# Sixteen questions about a minibinder for bS6

Target, the bacterial small ribosomal subunit protein bS6: MAKVSAKYEVMVVFSLKNGEEPMKALVEKFKERIERHAEAVEVNEDWGKRKLAYPIEDETEGYYVIYTFQSQPEYPAELSRRLNITDGVLRSLVTVVE

Starting binder, the first reference: MSKEEEEAIIRMAEEIISMALKGELSEKEKREISEELIRLLQFVKKEHPEASEVKLALYQARFAL

Structure prediction before any mutation:
């Protein structure tokens, strides 16, 4: 094997301003995007809708999704940048797993 | 994790949120606190995966910076 990949996790807080259907479509779009750049992609929606401790963009609730994946070390920063400019994403944070 | 430790971490996260919302943190302080929050979050995820409310509080504090 020529390159090392590692396991990463991104917590994403999705907006519900446009309703649940557009939000779930966006969750699926990011799952598909990650699948194109990474392996072993998992999506955890167990946290679901949560009240925010403070308003973000005038919203008081957000939908929490955790994606886990294996990728080259350059991809998590690219994913983070994409999430930060996406309408419908309130917050995101990438961390290394393990 | 003891109940006292969980409560202490949650109170710290709430204080960070308060300082951030009031504009009381410099950019240097935000970076330093963010690094500490990430280290603590990784510790809790590894050693106390069941502590969901602690993890949520840490995420919300990190997102305030």
């Amino acid at each position: 094997m020529a390159k090392v990949s590692a396991k990463y996790e991104v917590m994403v807080v999705f907006s519900l301003k446009n309703g649940e259907e557009p939000m779930k479509a966006l969750v699926e779009k990011f799952k598909e995007r990650i699948e194109r750049h990474a392996e072993a992609v998992e999506v955890n929606e167990d946290w679901g809708k949560r009240k925010l401790a403070y308003p973000i963009e005038d919203e008081t609730e957000g939908y929490y999704v955790i994606y886990t994946f294996q990728s080259q070390p350059e991809y998590p920063a690219e994913l983070s940048r994409r999430l930060n400019i996406t309408d419908g994403v309130l917050r995101s944070l990438v961390t290394v797993v393990e | 994790m003891s109940k006292e430790e969980e409560e202490a971490i949650i109170r710290m996260a709430e204080e960070i949120i308060s300082m951030a919302l009031k504009g009381e943190l410099s950019e240097k302080e935000k970076r330093e606190i963010s690094e500490e929050l990430i280290r603590l979050l990784q510790f809790v995820k590894k050693e106390h995966p069941e502590a969901s409310e602690v993890k949520l509080a840490l995420y919300q504090a990190r997102f305030a910076l």

Every structure and every binding outcome below is computed, not measured.

## Trial 1: Gln60Val, Phe63Asn, Ala64Glu

Three mutations fall near the end of the binder's helix 3. What happens to binding?

Prediction: the variant is predicted to bind far worse, so the reference stays. Phe63 had packed on the target's Met11, Val13 and Leu93, Gln60 on Ala53, and Ala64 on Tyr54. The model no longer places the new residues confidently. One likely reason is that Asn63 offers a polar group where a greasy ring had been.

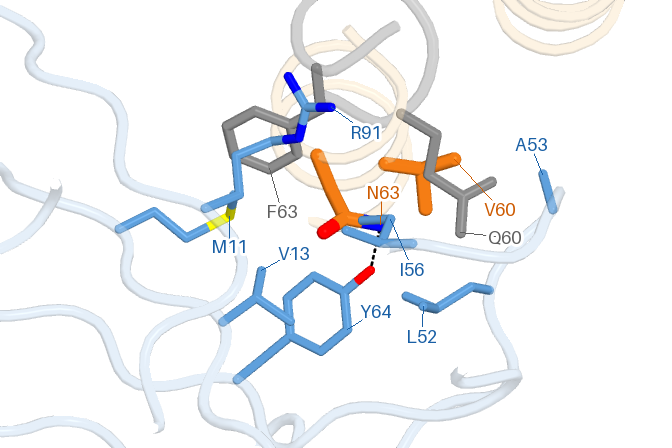
Close-up of Gln60Val and Phe63Asn, with old side chains gray, new ones orange and target residues including Met11, Val13, Ala53 and Arg91 blue. These views use one predicted model apiece and draw its polar contacts as dashes; the text goes by what most predictions agree on, which may be fewer bonds.

## Trial 2: Ile17Leu, Lys45Arg, Arg62Phe, Ala64Leu

Now helix 1 (17), helix 2 (45) and helix 3 (62, 64) change together. Does the binder gain or lose?

Prediction: it is predicted to bind far worse, and none of the four is kept. Yet the contacts look healthy. Arg45 keeps the salt bridge with the target's Glu9 and adds a hydrogen bond to the backbone of Val96. Phe62 still packs on Leu93, and Leu17 and Leu64 still meet Tyr54. Gln42 loses its packing on Thr95, but the contacts don't account for so large a drop.

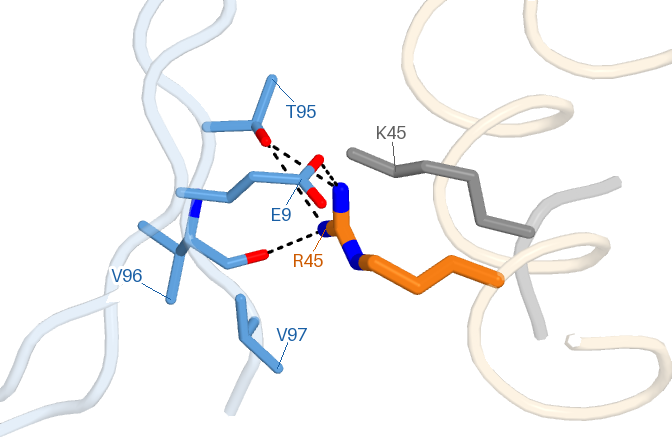
Close-up of Lys45Arg beside the target's Glu9, Thr95, Val96 and Val97.

## Trial 3: Lys45Arg, Glu53Asn, Gln60His

Lys45Arg returns, this time with two helix 3 mutations. Glu53 holds a salt bridge with the target's Arg50. How does the trio fare?

Prediction: this variant is predicted to bind better, and all three mutations carry forward. Arg45 makes the same added contacts as before. His60 keeps its backbone hydrogen bond to Tyr54 and gains packing and a hydrogen bond at Tyr64. Asn53 gives up the salt bridge. Perhaps His60, being both aromatic and polar, suits Tyr64, but the trial cannot separate the three.

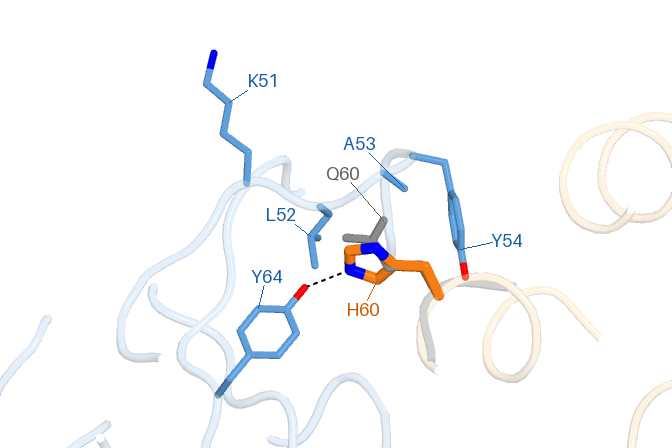
Close-up of Gln60His near the target's Leu52, Ala53, Tyr54 and Tyr64.

## Trial 4: Tyr59Ile, His60Tyr, Arg62Trp, Phe63Met

What if four neighbors on helix 3 change at once?

Prediction: the result is predicted to bind far worse than the reference, which stands. Tyr59 had hydrogen-bonded to the target's Glu9 while packing on Met11, Trp47 and Leu93; no reliable placement replaces those contacts. Isoleucine's side chain cannot hydrogen-bond to Glu9, which may contribute, though the other three mutations share the blame.

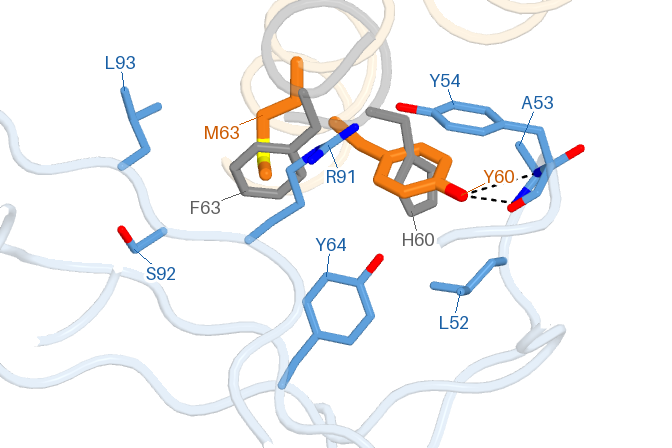
Close-up of His60Tyr and Phe63Met near the target's Ala53, Tyr54, Tyr64, Arg91 and Leu93.

## Trial 5: Glu47Asn, Lys55Gln, Leu56Phe, Phe63Ile

Glu47, on helix 2, has no steady contact with the target; the other three residues, on helix 3, all do. Which way does binding go?

Prediction: far worse, so nothing is kept. Gln55 still packs on Trp47, and Phe56 even adds Ala53. Ile63, however, reaches only Arg91, where Phe63 had also covered Met11, Val13, Ser92 and Leu93. The smaller, non-aromatic side chain probably leaves that patch less covered. Arg45 also loses its hydrogen bonds to Thr95 and Val96.

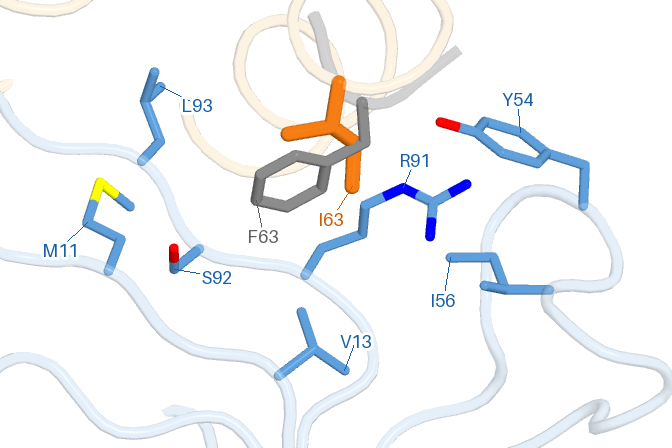
Close-up of Phe63Ile near the target's Met11, Val13, Arg91, Ser92 and Leu93.

## Trial 6: Arg62Tyr

Here is a single mutation on helix 3, where Arg62 packs on the target's Leu93. What does a tyrosine do there?

Prediction: it is predicted to bind better, and Tyr62 joins the reference. With no other mutation present, the gain belongs to this one. Tyr62 packs on the same Leu93; an uncharged aromatic ring is plausibly a better partner for leucine than a charged chain. Elsewhere, Ser52 gains a hydrogen bond to Trp47 and Phe63 loses Val13.

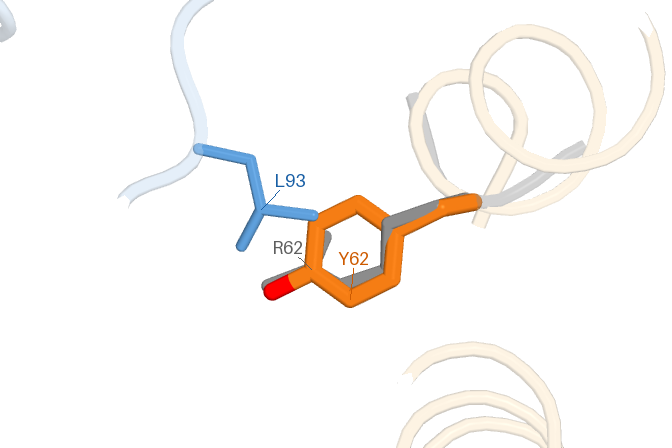
Close-up of Arg62Tyr beside the target's Leu93.

## Trial 7: Arg45Ile, His60Asn, Tyr62Leu

Can smaller or uncharged side chains do the work at these three positions?

Prediction: the variant is predicted to bind worse, and the reference holds. Ile45 still packs on the target's Glu9 and Val97 but loses the salt bridge and both hydrogen bonds. Asn60 keeps its hydrogen bonds to Tyr54 and Tyr64 but not its packing, while Leu62 stays on Leu93. The missing positive charge opposite Glu9 is a reasonable suspect, not a proven one.

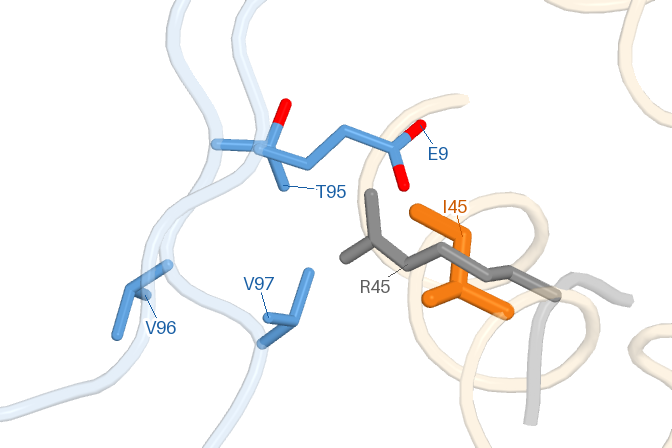
Close-up of Arg45Ile near the target's Glu9, Thr95, Val96 and Val97.

## Trial 8: Arg11Lys, Ser52Asp, Asn53Glu, Leu56Val

Position 11, on helix 1, touches nothing steadily; the others line helix 3. Glu53 is the starting residue coming back. What is the combined effect?

Prediction: this one is predicted to bind better, and all four mutations are carried forward. Glu53 regains the salt bridge with the target's Arg50, a natural match of opposite charges that may help. Asp52 keeps the hydrogen bond to Trp47 and adds packing. Val56 still packs on Trp47 and Arg50 but gives up Tyr64. No single mutation can claim the gain.

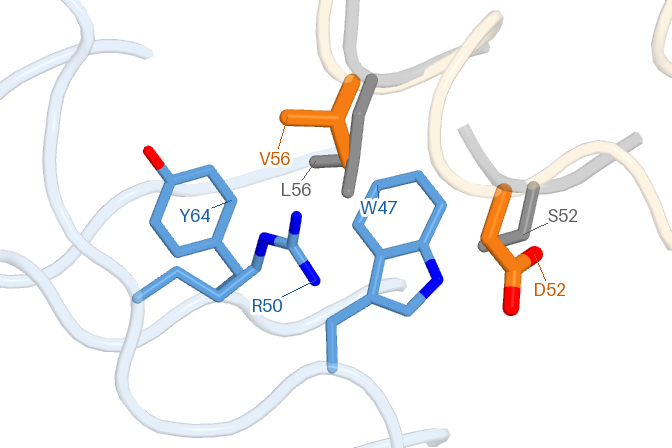
Close-up of Ser52Asp and Leu56Val near the target's Trp47, Arg50 and Tyr64.

## Trial 9: Val56Ile, Tyr59Phe, His60Leu, Tyr62Trp

Suppose helix 3 becomes greasier. Does the target respond well?

Prediction: the variant is predicted to bind far worse, leaving the reference in place. Phe59 packs on Met11, Val13, Tyr64 and Leu93 but loses the hydrogen bond to Glu9 and the packing on Trp47. Leu60 loses its hydrogen bond to Tyr64. Ile56 gains Tyr64, and Trp62 keeps Leu93. The lost polar partners may outweigh the added grease.

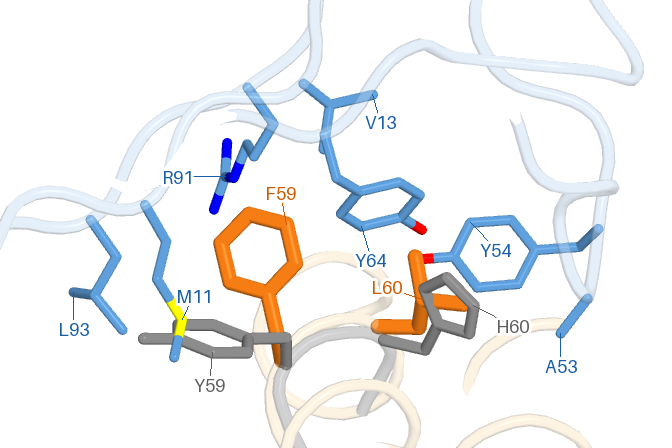
Close-up of Tyr59Phe and His60Leu near the target's Met11, Ala53, Tyr64 and Leu93.

## Trial 10: Phe63Pro

Position 63 now changes alone. What does proline do?

Prediction: it is predicted to bind far worse, and the mutation is dropped. Phe63 had packed on the target's Met11, Arg91, Ser92 and Leu93, and no dependable pose remains. The likely reason is that proline lacks the aromatic ring and fits poorly in a helix. Here the loss belongs to one mutation.

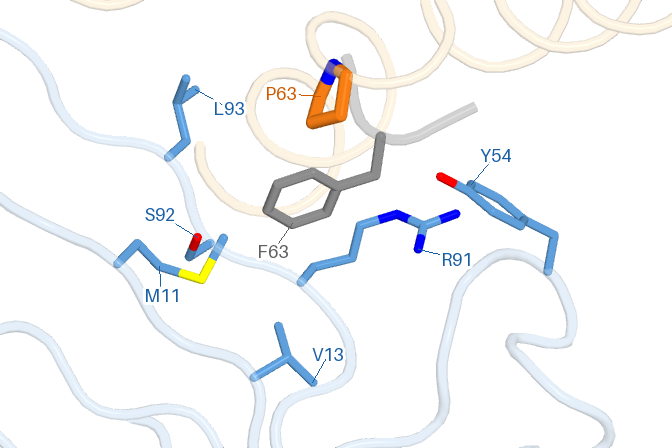
Close-up of Phe63Pro near the target's Met11, Arg91, Ser92 and Leu93.

## Trial 11: Arg45Lys, Asp52Glu, Val56Ala, Phe63Met

Two mutations preserve charge, and two alter nonpolar side chains. Is the interface tolerant?

Prediction: no; the group is predicted to bind far worse, and the reference is unchanged. The old contacts, from Arg45 at Glu9 to Val56 on Trp47 and Arg50, have no trustworthy replacement in the model. Ala56 is smaller and Met63 is not aromatic, so reduced nonpolar cover is a possible cause.

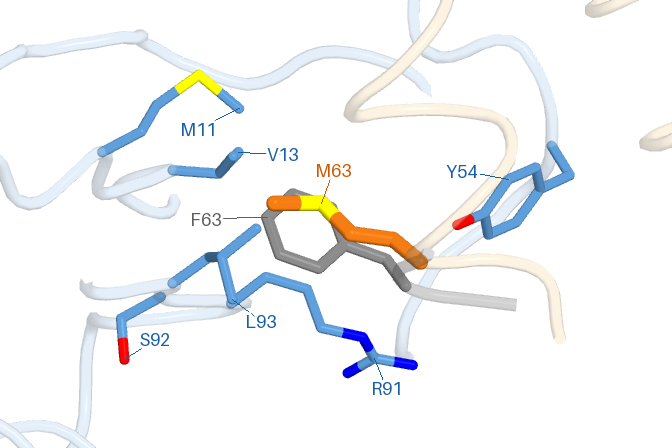
Close-up of Phe63Met near the target's Met11, Val13, Arg91 and Leu93.

## Trial 12: Arg45Tyr, Glu53Arg, Tyr59Arg, Tyr62Leu

What if charges are removed, reversed and added across helices 2 and 3?

Prediction: the variant is predicted to bind far worse, so none of this is kept. The reference pairs Arg45 with the target's Glu9 and Glu53 with Arg50, and the model finds no secure arrangement for the substitutes. Arg53 would bring positive charge toward the positive Arg50, a likely handicap among several changes.

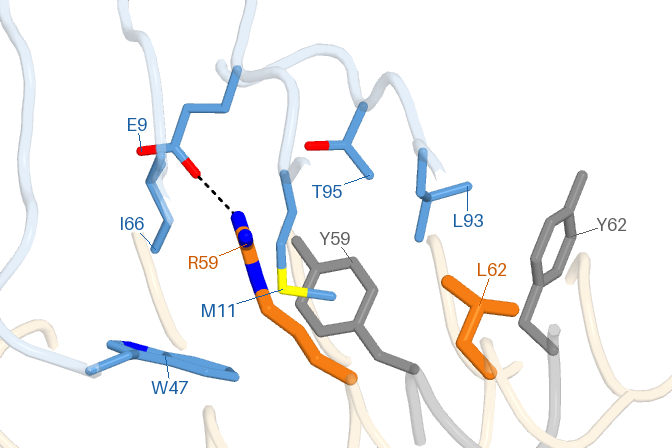
Close-up of Tyr59Arg and Tyr62Leu near the target's Glu9, Met11, Trp47 and Leu93.

## Trial 13: Arg45His, His60Gln, Phe63Tyr, Ala64Ile

Phe63Tyr keeps an aromatic ring. Is that enough, given three companions?

Prediction: it is not, and the variant is predicted to bind far worse. The reference remains. Contacts at Glu9, Tyr54, Tyr64 and Leu93 can no longer be read with confidence. Tyr63 would add a polar hydroxyl beside Met11 and Leu93, which may hurt, but the mutations are not separated.

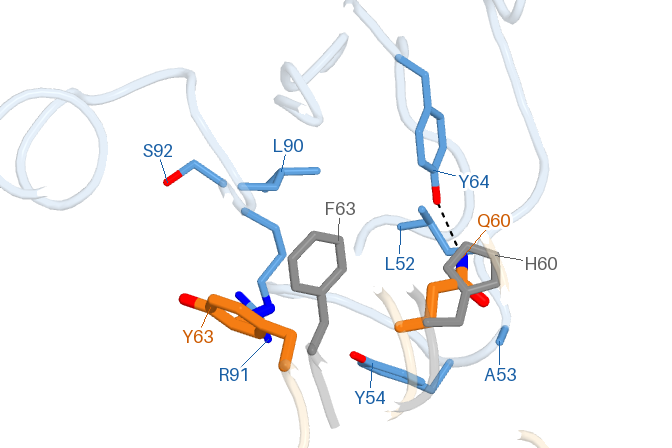
Close-up of His60Gln and Phe63Tyr near the target's Ala53, Tyr54, Tyr64 and Arg91.

## Trial 14: Asp52Ile, Tyr59Val, Tyr62Gly

Three helix 3 residues lose polar groups or bulk. What follows?

Prediction: binding is predicted to be far worse, and the reference stays. Asp52 had hydrogen-bonded to the target's Trp47, Tyr59 to Glu9, and Tyr62 had packed on Leu93. None of the replacements is confidently placed. Valine cannot make the side-chain hydrogen bond to Glu9, and glycine has no side chain to cover Leu93; either loss could matter.

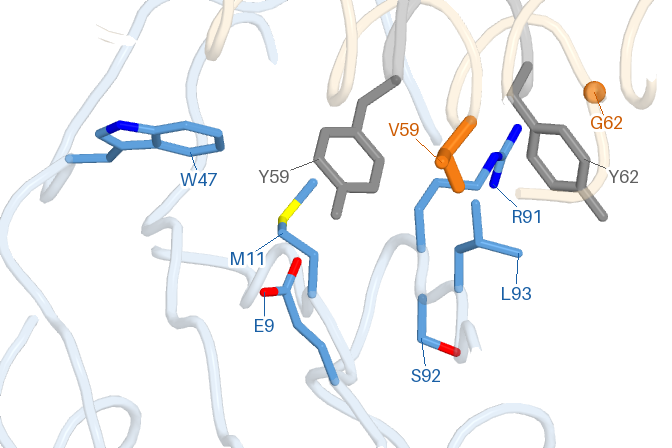
Close-up of Tyr59Val and Tyr62Gly, laid onto the earlier design's pose, near the target's Glu9, Met11, Trp47 and Leu93.

## Trial 15: Arg45Lys, Asp52Ser, His60Gln

All three positions return to their starting residues. Does the design slip back?

Prediction: the variant is predicted to bind about equally well, so the reference is kept. Lys45 retains the salt bridge with Glu9 and the hydrogen bond to Thr95. Ser52 keeps both contacts with Trp47, and Gln60 its hydrogen bonds to Tyr54 and Tyr64. The preserved charge and polarity probably explain the tolerance.

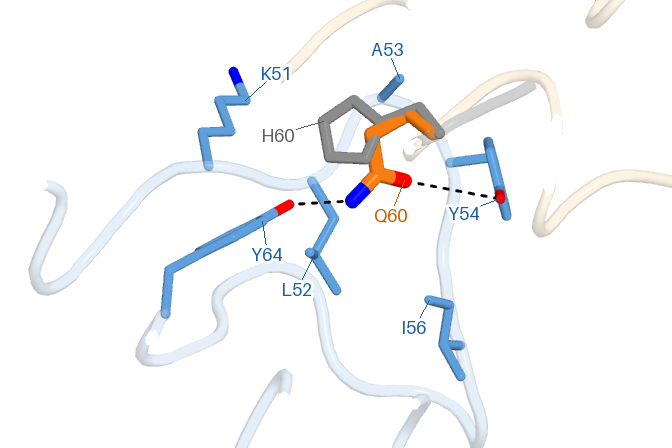
Close-up of His60Gln near the target's Leu52, Ala53, Tyr54 and Tyr64.

## Trial 16: Ile17Val

Last, a slightly smaller side chain on helix 1. Does it matter?

Prediction: hardly; it is predicted to bind about the same, and Ile17 stays. Either residue packs on the target's Tyr54, presumably because both are nonpolar and similar in size.

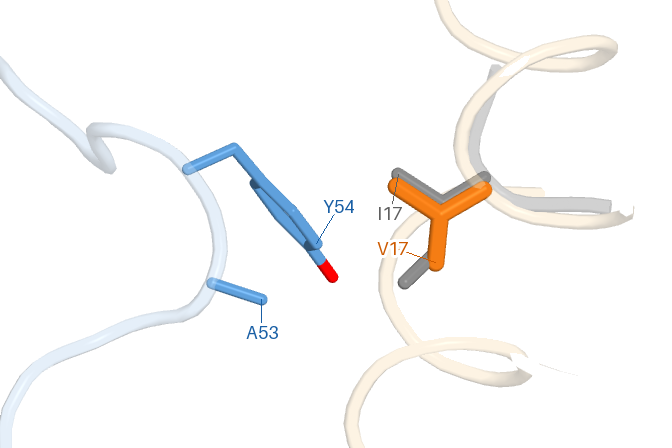
Close-up of Ile17Val near the target's Ala53 and Tyr54.

## The final design

The last reference, from trial 8, is the overall best and is predicted to bind far better than the start. It carries Arg11Lys, Lys45Arg, Ser52Asp, Leu56Val, Gln60His and Arg62Tyr.

Final binder: MSKEEEEAIIKMAEEIISMALKGELSEKEKREISEELIRLLQFVRKEHPEADEVKVALYHAYFAL

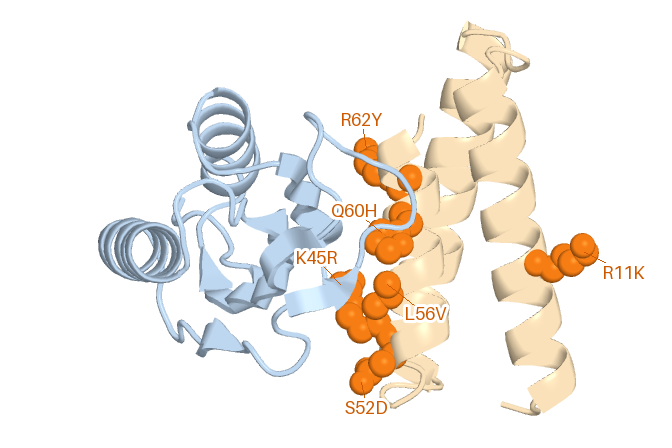
The whole final complex, with the target pale blue, the binder pale orange and the side chains that differ from the start as orange spheres.

## What this target wants from a binder

The predictions favor a helix 3 that covers the nonpolar patch around the target's Met11 and Leu93. Keep Phe63: proline alone is predicted to be ruinous, and every other replacement appears in a far worse variant, though in company. Tyr62 is the clearest gain. Tyr59, which combines a ring with a hydrogen bond to Glu9, is best left alone, since each variant that changes it fares far worse, always with other mutations.

Around that core, match charges. Favor arginine or lysine at 45, facing Glu9, and glutamate at 53, facing Arg50, although asparagine was tolerated there in one improved combination. At 60, a polar histidine or glutamine is favored; at 52, aspartate or serine near Trp47. At 56, leucine and valine both serve. At 17, isoleucine and valine are interchangeable. Ala64 has no successful replacement, but none was tested alone.

Avoid proline at 63, positive charge at 53, and wholesale changes along helix 3.